# A nanobody against a Sporomusaceae STAS domain

## The starting interface

The starting design was a nanobody set against a STAS domain-containing protein from Sporomusaceae, touching it with all three CDR loops. Every structure and outcome here was computed, and none was measured.

Target: MSILVKSDFEQVHINIGGDVCQEHIEFLKNKMLDHLQYGYRRIVLNLNAVGSCHAHALAMLSYVQYRMLTCDGELIIEDEQGIMEELVQA

Starting design: QVQLVESVGGLVQPGDSLRLSCAASGPHFASYSMAWFRQVPGKEREFVSHIILVVNTQYADSVEGRFTISRDSAKRTVYLQMNTLAPEDTAAYYCAAVRRHGPLRNRPELVDSWGQGTLVTVSS

Folding the sequences together gives this model.
């Protein structure tokens, strides 16, 4: 799994590449929650370069989105490859 | 661009229940949060309910405890179960799809796609 983080004034862009395995899920969760804790309220998660994604990623994303909702934050998922469809069918 | 079609609404009595469904077609359904808004003629569309990604929900205060939003990703469908209906629930109900996964209350401008609407009438 590769990760590239780029922030601007009020949002963070997190670009994920390669394979998201089970062992990456906790790290990715904590990375997003750390940015929320620092005060970002918009996270743009780009999955366009993801080859495969472990099924536990769906529950992780739902939890992060819940945490963001309690702070009036928003999650934006860029997913031209349909990774999210694969996750809901797994 | 996702396309949305609501089920036929209806005429019901106070205290009745009604379930609306909204069928989605087009790409990337799982990447949308889904919502319901409603509109009384002469008024602005108002937020009813929002299901964000898979499970996280929000409700307007006026419907919380009476209405339940849910979705079925395999069927590409979102539902609104409306219980204990009252005359003030009479409105055109609109299904909505939103790419932003966050607060939607009073922000209809964030909606990416609307259904055509379906009328629910509760007798007085």
């Amino acid at each position: 799994m590769s990760i590239l983080v780029k922030s601007d004034f009020e949002q963070v862009h997190i670009n994920i590449g390669g394979d998201v395995c089970q062992e990456h899920i906790e790290f990715l969760k904590n990375k997003m929650l750390d940015h929320l804790q620092y005060g970002y309220r918009r996270i743009v998660l780009n999955l366009n370069a993801v080859g495969s994604c472990h099924a536990h990623a769906l529950a992780m994303l739902s939890y992060v989105q819940y945490r963001m909702l309690t702070c009036d934050g928003e999650l934006i998922i860029e997913d031209e490859q349909g990774i999210m469809e694969e996750l809901v069918q797994a | 661009q996702v396309q949305l079609v609501e089920s036929v609404g209806g005429l019901v009595q106070p205290g009745d229940s009604l379930r609306l469904s909204c069928a989605a077609s087009g790409p990337h359904f799982a990447s949308y949060s889904m919502a319901w808004f409603r509109q009384v003629p002469g008024k602005e569309r108002e937020f009813v309910s929002h299901i964000i990604l898979v499970v996280n929900t929000q409700y307007a205060d006026s419907v919380e405890g009476r209405f339940t939003i849910s979705r079925d990703s395999a069927k590409r469908t979102v539902y609104l179960q409306m219980n204990t209906l009252a005359p003030e629930d009479t409105a055109a109900y609109y299904c909505a799809a939103v790419r932003r996964h966050g607060p939607l209350r009073n922000r209809p401008e964030l909606v990416d796609s609307w259904g055509q609407g379906t009328l629910v009438t509760v007798s007085s």

Residues are numbered sequentially along each chain, not by an antibody scheme. In CDR3, His101 made backbone hydrogen bonds with the target's strand at Leu75, and Arg100 formed a salt bridge with target Glu74. CDR2 lay along the target helix bearing Gln65 and Leu69, while CDR1 met another at Met84, Glu85 and Val88. Mutations were made in the binder, always on the best version so far, called the working design.

## CDR3 and the target's strand

Leu53Phe/Val98Ser/Gly102Arg was predicted to impair binding severely. Leu53 had rested on target Gln65, Gly102 had brushed the loop around target Gly73, and Val98 had no steady contact. The design could not be placed reliably, leaving the cause unassigned.

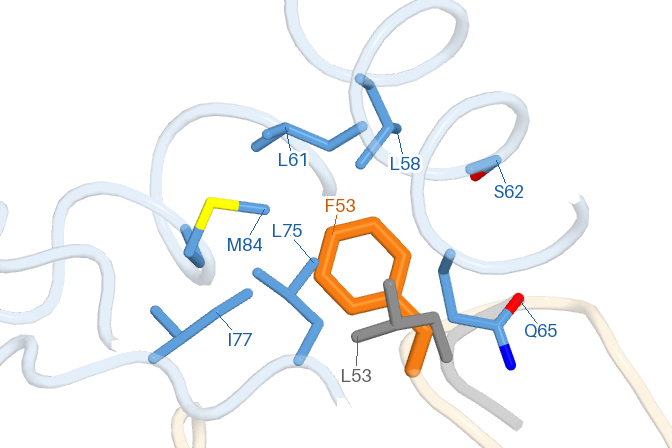
Leu53Phe, old side chain in gray and new in orange, with target residues including Leu61, Gln65 and Met84 in blue. Each close-up shows one of several predicted models, with close polar atoms joined by dashes; the discussion ignores those that don't recur across predictions.

With His101Leu/Pro103Ser, binding was expected to fall sharply. His101 had packed against target Leu75 and Ile77, and Pro103 against target Leu69 and Asp72. No dependable complex emerged to show which substitution mattered.

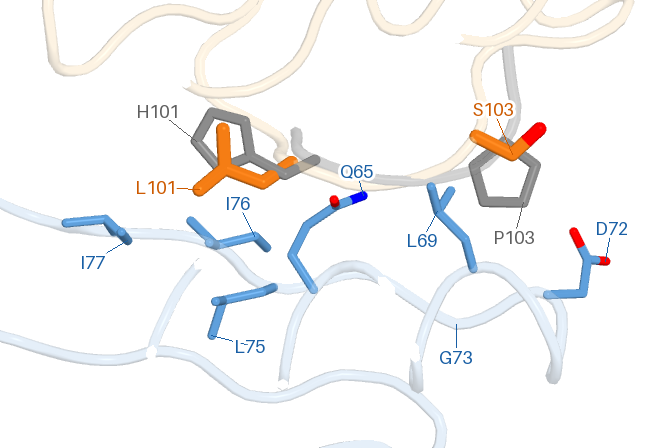
His101Leu/Pro103Ser with target Leu69, Asp72, Leu75 and Ile77.

The forecast for His101Phe/Gly102Arg/Glu109Asp was much weaker binding. Glu109 had no regular partner, so suspicion fell on the enlarged neighbors beside the target's strand, although the uncertain placement could not confirm crowding.

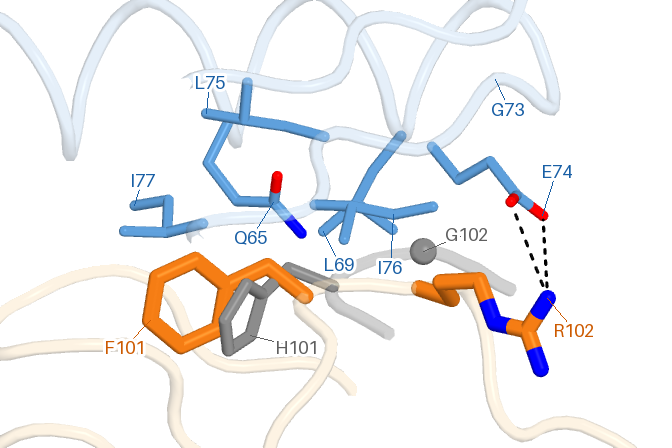
His101Phe/Gly102Arg with target Gln65, Glu74, Leu75 and Ile77.

The model suggested that Val55Thr/Gly102Arg hindered recognition. Position 55 still only grazed target Ser62. Arg102 gained a salt bridge with target Glu74 and packed on Ile76, but approached the target's positively charged Arg42. The binder shifted, making new contacts elsewhere while CDR1 lost its packing on target Glu80 and Met84 and a backbone bond to Glu85. Those losses may have outweighed the gains.

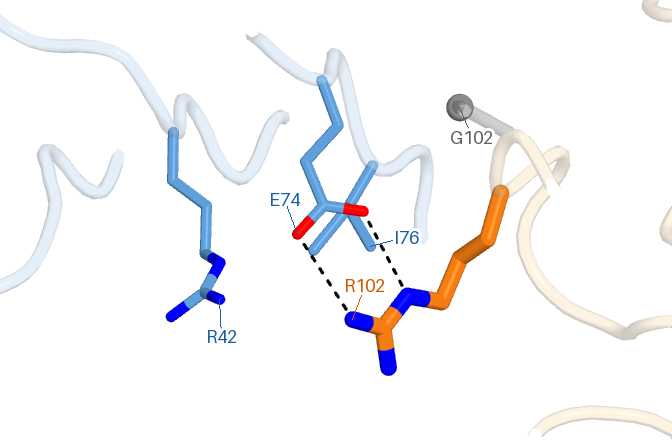
Gly102Arg with target Arg42, Glu74 and Ile76, the old binder overlaid on the new pose.

His101Leu/Pro103Gln was predicted to improve binding, and became the working design. Leu101 kept the backbone bonds and packed on target Gln65 as well as Leu75 and Ile77, a largely nonpolar patch suited to leucine. Leu53 reached target Leu61. Gln103 touched less than proline had, so the contacts did not explain why it fared so much better than serine alongside the same Leu101.

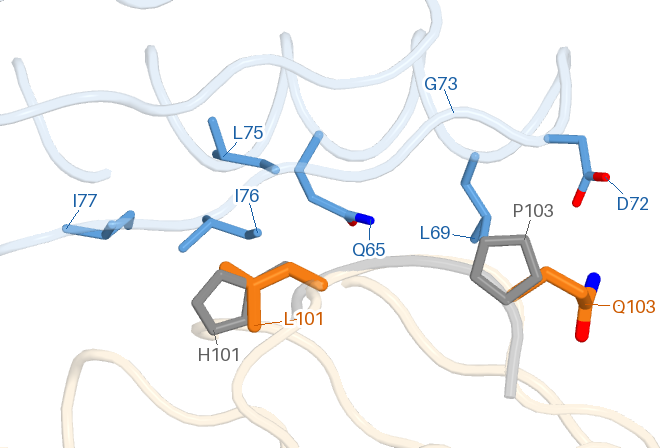
His101Leu/Pro103Gln with target Gln65, Leu69, Asp72, Leu75 and Ile77.

## The helices and the charged patch

Ala30Met/Arg99Leu was expected to reduce binding greatly. Ala30 had sat against target Met84, Glu85 and Val88, perhaps leaving little room for methionine. Arg99 had skimmed the strand ending at target Glu78. Without a trustworthy complex, added bulk and lost charge could not be separated.

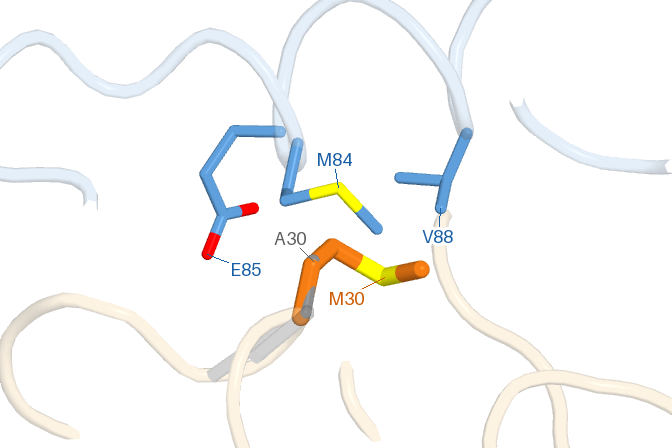
Ala30Met, overlaid on the earlier pose, with target Met84, Glu85 and Val88.

Leu53Thr/Arg100Val probably weakened binding a great deal, by the model's estimate, and left the placement unsettled. Threonine offered target Leu61 less nonpolar surface than leucine had, and valine could not replace the salt bridge to target Glu74.

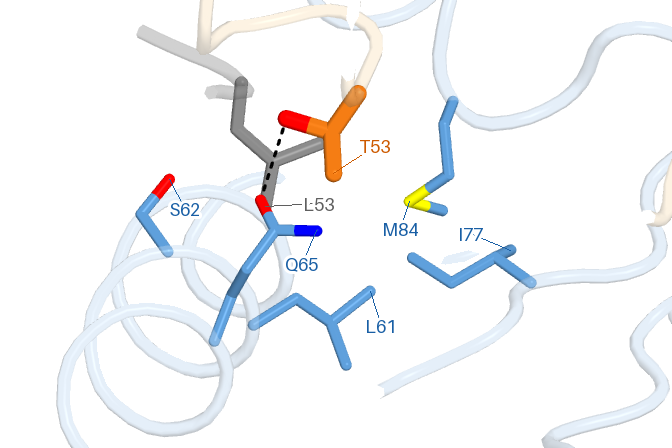
Leu53Thr with target Leu61, Ser62 and Gln65.

The model indicated that Leu101Ser/Gly102Asn badly hindered recognition. No clear binding mode remained. A small, polar serine would plausibly leave target Leu75 and Ile77 poorly covered, though asparagine in place of the lightly touching glycine may also have contributed.

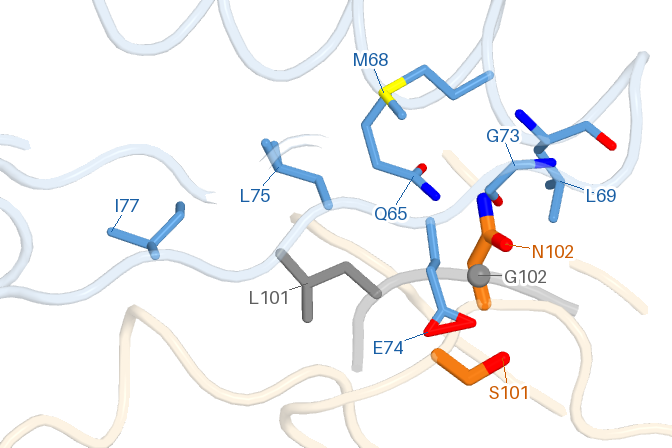
Leu101Ser/Gly102Asn, overlaid on the earlier pose, with target Gln65, Glu74, Leu75 and Ile77.

Phe29Leu/Leu53Met/Arg100Tyr was predicted to impair binding heavily, with no credible placement. Phe29 had bonded to target Glu85 through its backbone, which leucine could also do, and methionine kept position 53 nonpolar. Losing the charge opposite target Glu74 was therefore a plausible, unisolated cause.

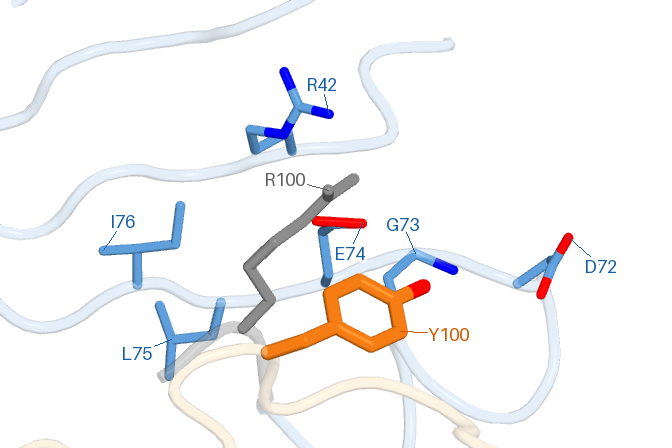
Arg100Tyr, overlaid on the earlier pose, with target Arg42, Glu74 and Ile76.

With Phe29Gly/Gln58Ala/Arg100Gln, expected binding dropped steeply and the complex was unresolved. Glycine could loosen CDR1, alanine shortened the side chain resting on target Leu69, and glutamine again removed the charge facing target Glu74.

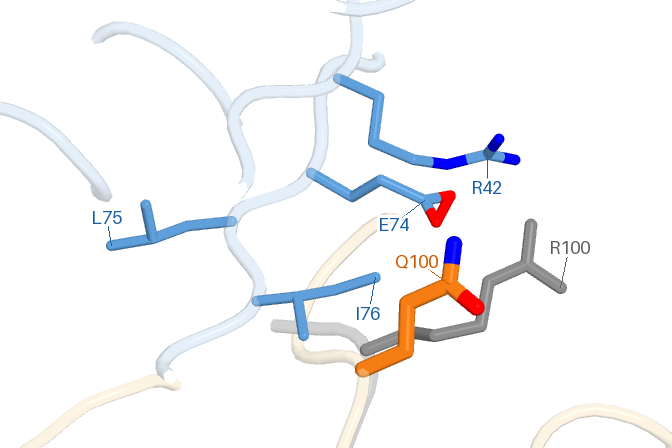
Arg100Gln, overlaid on the earlier pose, with target Arg42, Glu74 and Ile76.

## Packing around the target's Gln65 and Ile77

The forecast for Leu101Phe alone was far weaker binding. Leucine had fitted among target Gln65, Leu75 and Ile77, but the design bearing the ring found no reliable position. This loop, as it then stood, apparently could not accommodate it.

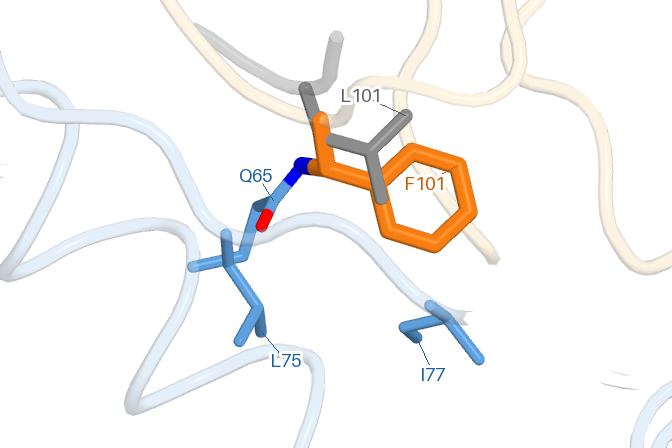
Leu101Phe with target Gln65, Leu75 and Ile77.

The model suggested that Ser31Thr/Gln103Ser strongly hindered recognition. Ser31 had lain loosely near target Met84, and Gln103 near target Asp72. Such light contacts did not explain the loss of a defined complex, though Ser103 had now appeared twice in poorly rated designs.

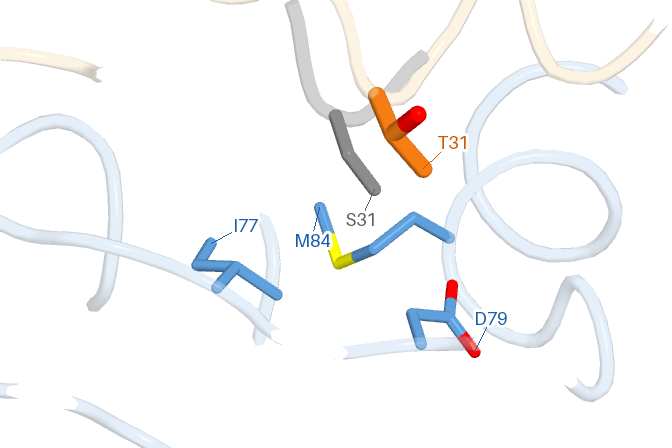
Ser31Thr with target Ile77, Asp79 and Met84.

Ile52Ser was predicted to impair binding drastically, leaving the placement in doubt. Isoleucine had packed on target Gln65 and Leu69. As the only change, it suggested that this face of the helix needed more nonpolar bulk than serine supplied.

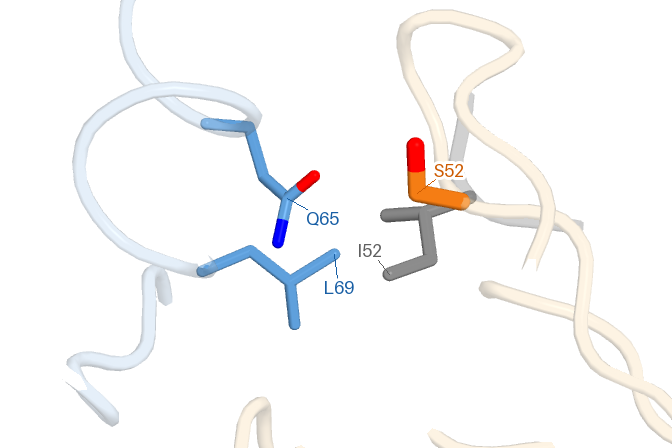
Ile52Ser, overlaid on the earlier pose, with target Gln65 and Leu69.

With Val54Gln/Leu101Phe/Gly102Thr, binding was expected to increase, and this became the working design. Position 54 moved from target Leu58 to Val88. Phe101 lost the backbone bond to target Gln65 but kept the packing and the pairing with Leu75. Thr102 hydrogen-bonded to the backbone of target Gly73 and packed on Glu74, where glycine had hardly touched. Since Phe101 alone had fared badly, one or both companions presumably made it acceptable.

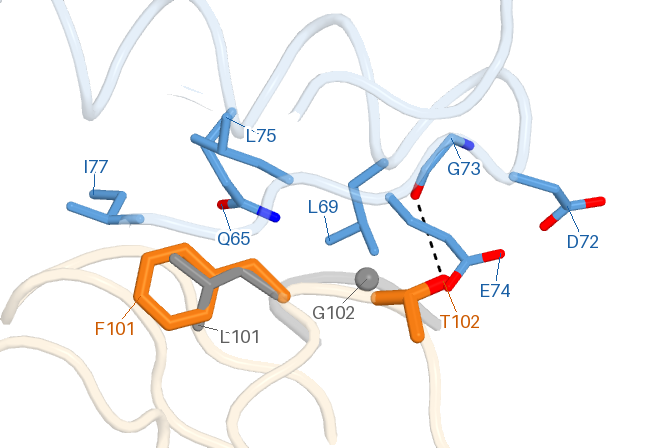
Leu101Phe/Gly102Thr with target Gln65, Gly73, Glu74, Leu75 and Ile77.

## CDR1, CDR2 and the rim

The forecast for Ser31Thr alone was stronger binding, and it joined the working design. Threonine packed on target Met84, which serine had only brushed, probably through its extra methyl group. Its earlier showing may have reflected Ser103 or the different background.

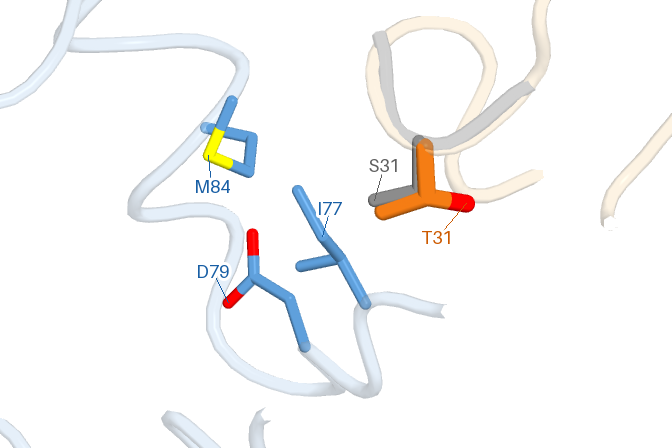
Ser31Thr with target Ile77, Asp79 and Met84.

The model indicated that Leu53Thr/Phe101Gln greatly hindered recognition, with no convincing complex. Leu53 by then lay against target Leu61, Ser62 and Gln65, and Phe101 covered target Leu75 and Ile77. Both replacements were more polar, probably a poor match for these surfaces.

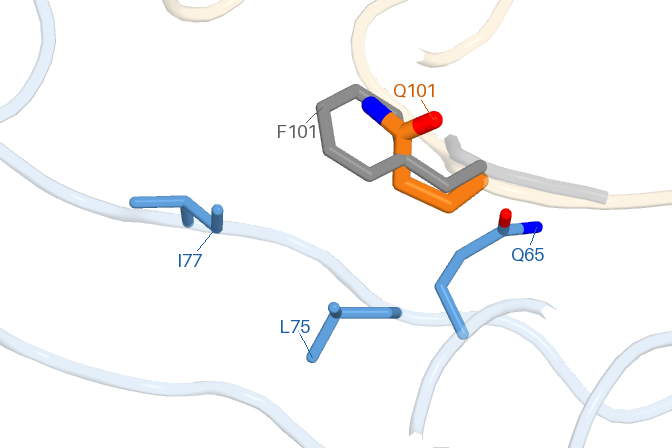
Phe101Gln, overlaid on the earlier pose, with target Gln65, Leu75 and Ile77.

Val55Thr was predicted to leave binding about unchanged, and was not kept. These similarly shaped side chains both just grazed target Ser62. That made Arg102 the likelier cause of the earlier Val55Thr/Gly102Arg result.

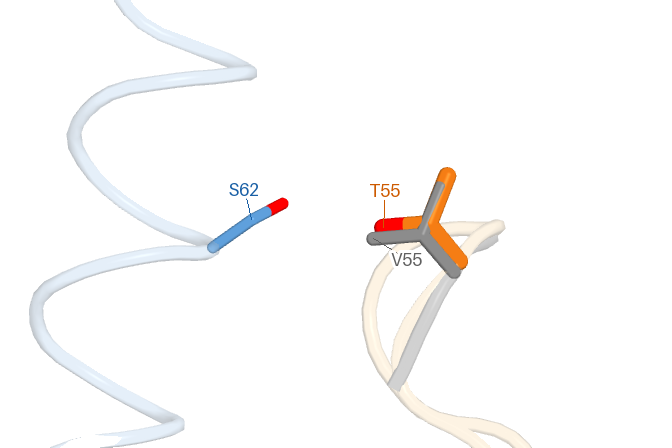
Val55Thr with target Ser62.

With His28Asn/Val55Thr, binding was expected to stay roughly level, so the working design stood. His28 had bonded to the backbone of target Asp79 and packed on Glu80, whereas asparagine made only glancing contact. Thr55 remained marginal, and Leu53 lost its packing on target Gln65. These contacts apparently contributed little.

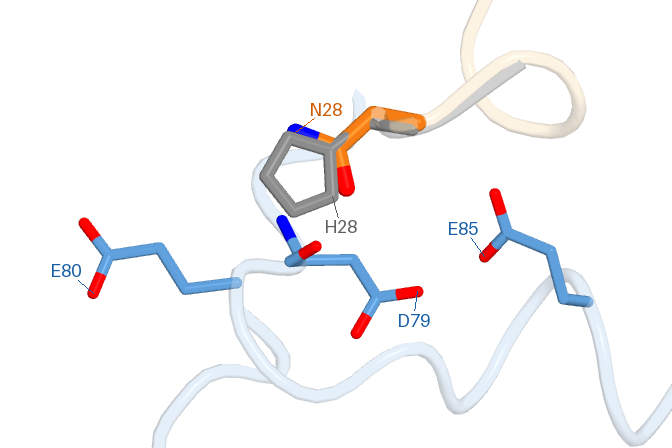
His28Asn with target Asp79, Glu80 and Glu85.

The forecast for Leu53Phe/Val55Thr/Thr102Arg was weaker binding. Phe53 extended its packing to target Leu58 and Met84, while Thr55 had no lasting contact. Arg102 exchanged the bond to target Gly73 for salt bridges with Asp72 and Glu74, and further contacts appeared elsewhere. The richer interface did not explain the decline, though exposed salt bridges often repay little of the cost of shedding water.

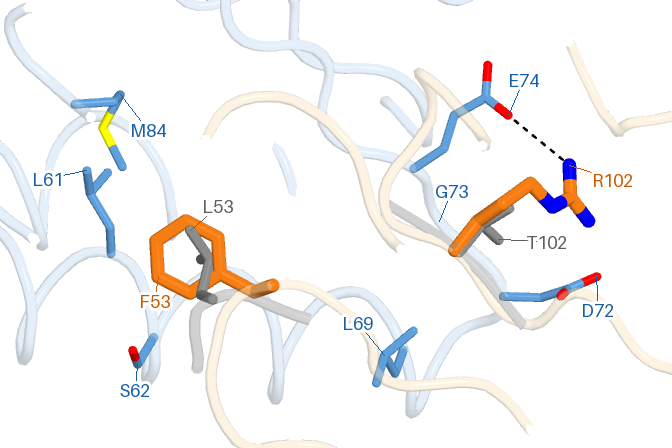
Leu53Phe/Thr102Arg with target Leu61, Asp72, Gly73, Glu74 and Met84.

## What the target favors

The best design overall carried Ser31Thr/Val54Gln/His101Phe/Gly102Thr/Pro103Gln. It was predicted to bind far better than the start, with a confidently modelled interface.

Final design: QVQLVESVGGLVQPGDSLRLSCAASGPHFATYSMAWFRQVPGKEREFVSHIILQVNTQYADSVEGRFTISRDSAKRTVYLQMNTLAPEDTAAYYCAAVRRFTQLRNRPELVDSWGQGTLVTVSS

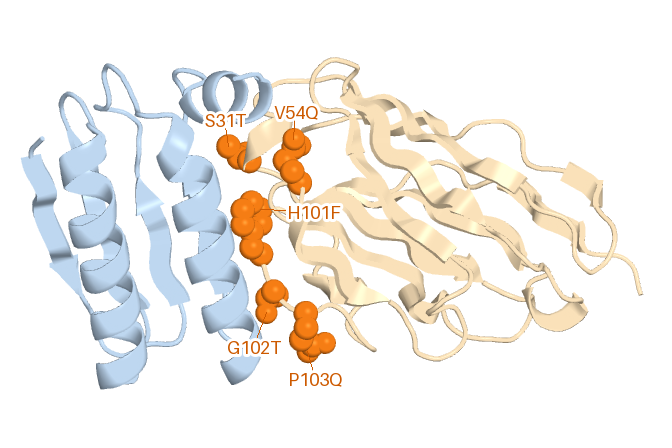
The final complex, target in pale blue and binder in pale orange, with side chains changed from the start as orange spheres.

The predictions favored backbone pairing with target Leu75 and a hydrophobic binder residue at 101 covering Leu75 and Ile77: leucine, or phenylalanine when accompanied by Gln54 and Thr102. Beside it, they favored Thr102 bonding to target Gly73 and Arg100 facing target Glu74, although Arg100 was never replaced alone. Against the helices, they favored Ile52 on target Gln65 and Leu69, and Thr31 on target Met84. Leu53 and the small Ala30 also seemed worth retaining, on less direct evidence, while positions 28 and 55 tolerated the mild changes tried.

The predictions argued against serine at 52 or 103 and, from combined mutations only, against serine or glutamine at 101, arginine at 102 and removing the charge at 100. Overall they favored well-fitted nonpolar packing and hydrogen bonds to the target's backbone over simply adding contacts.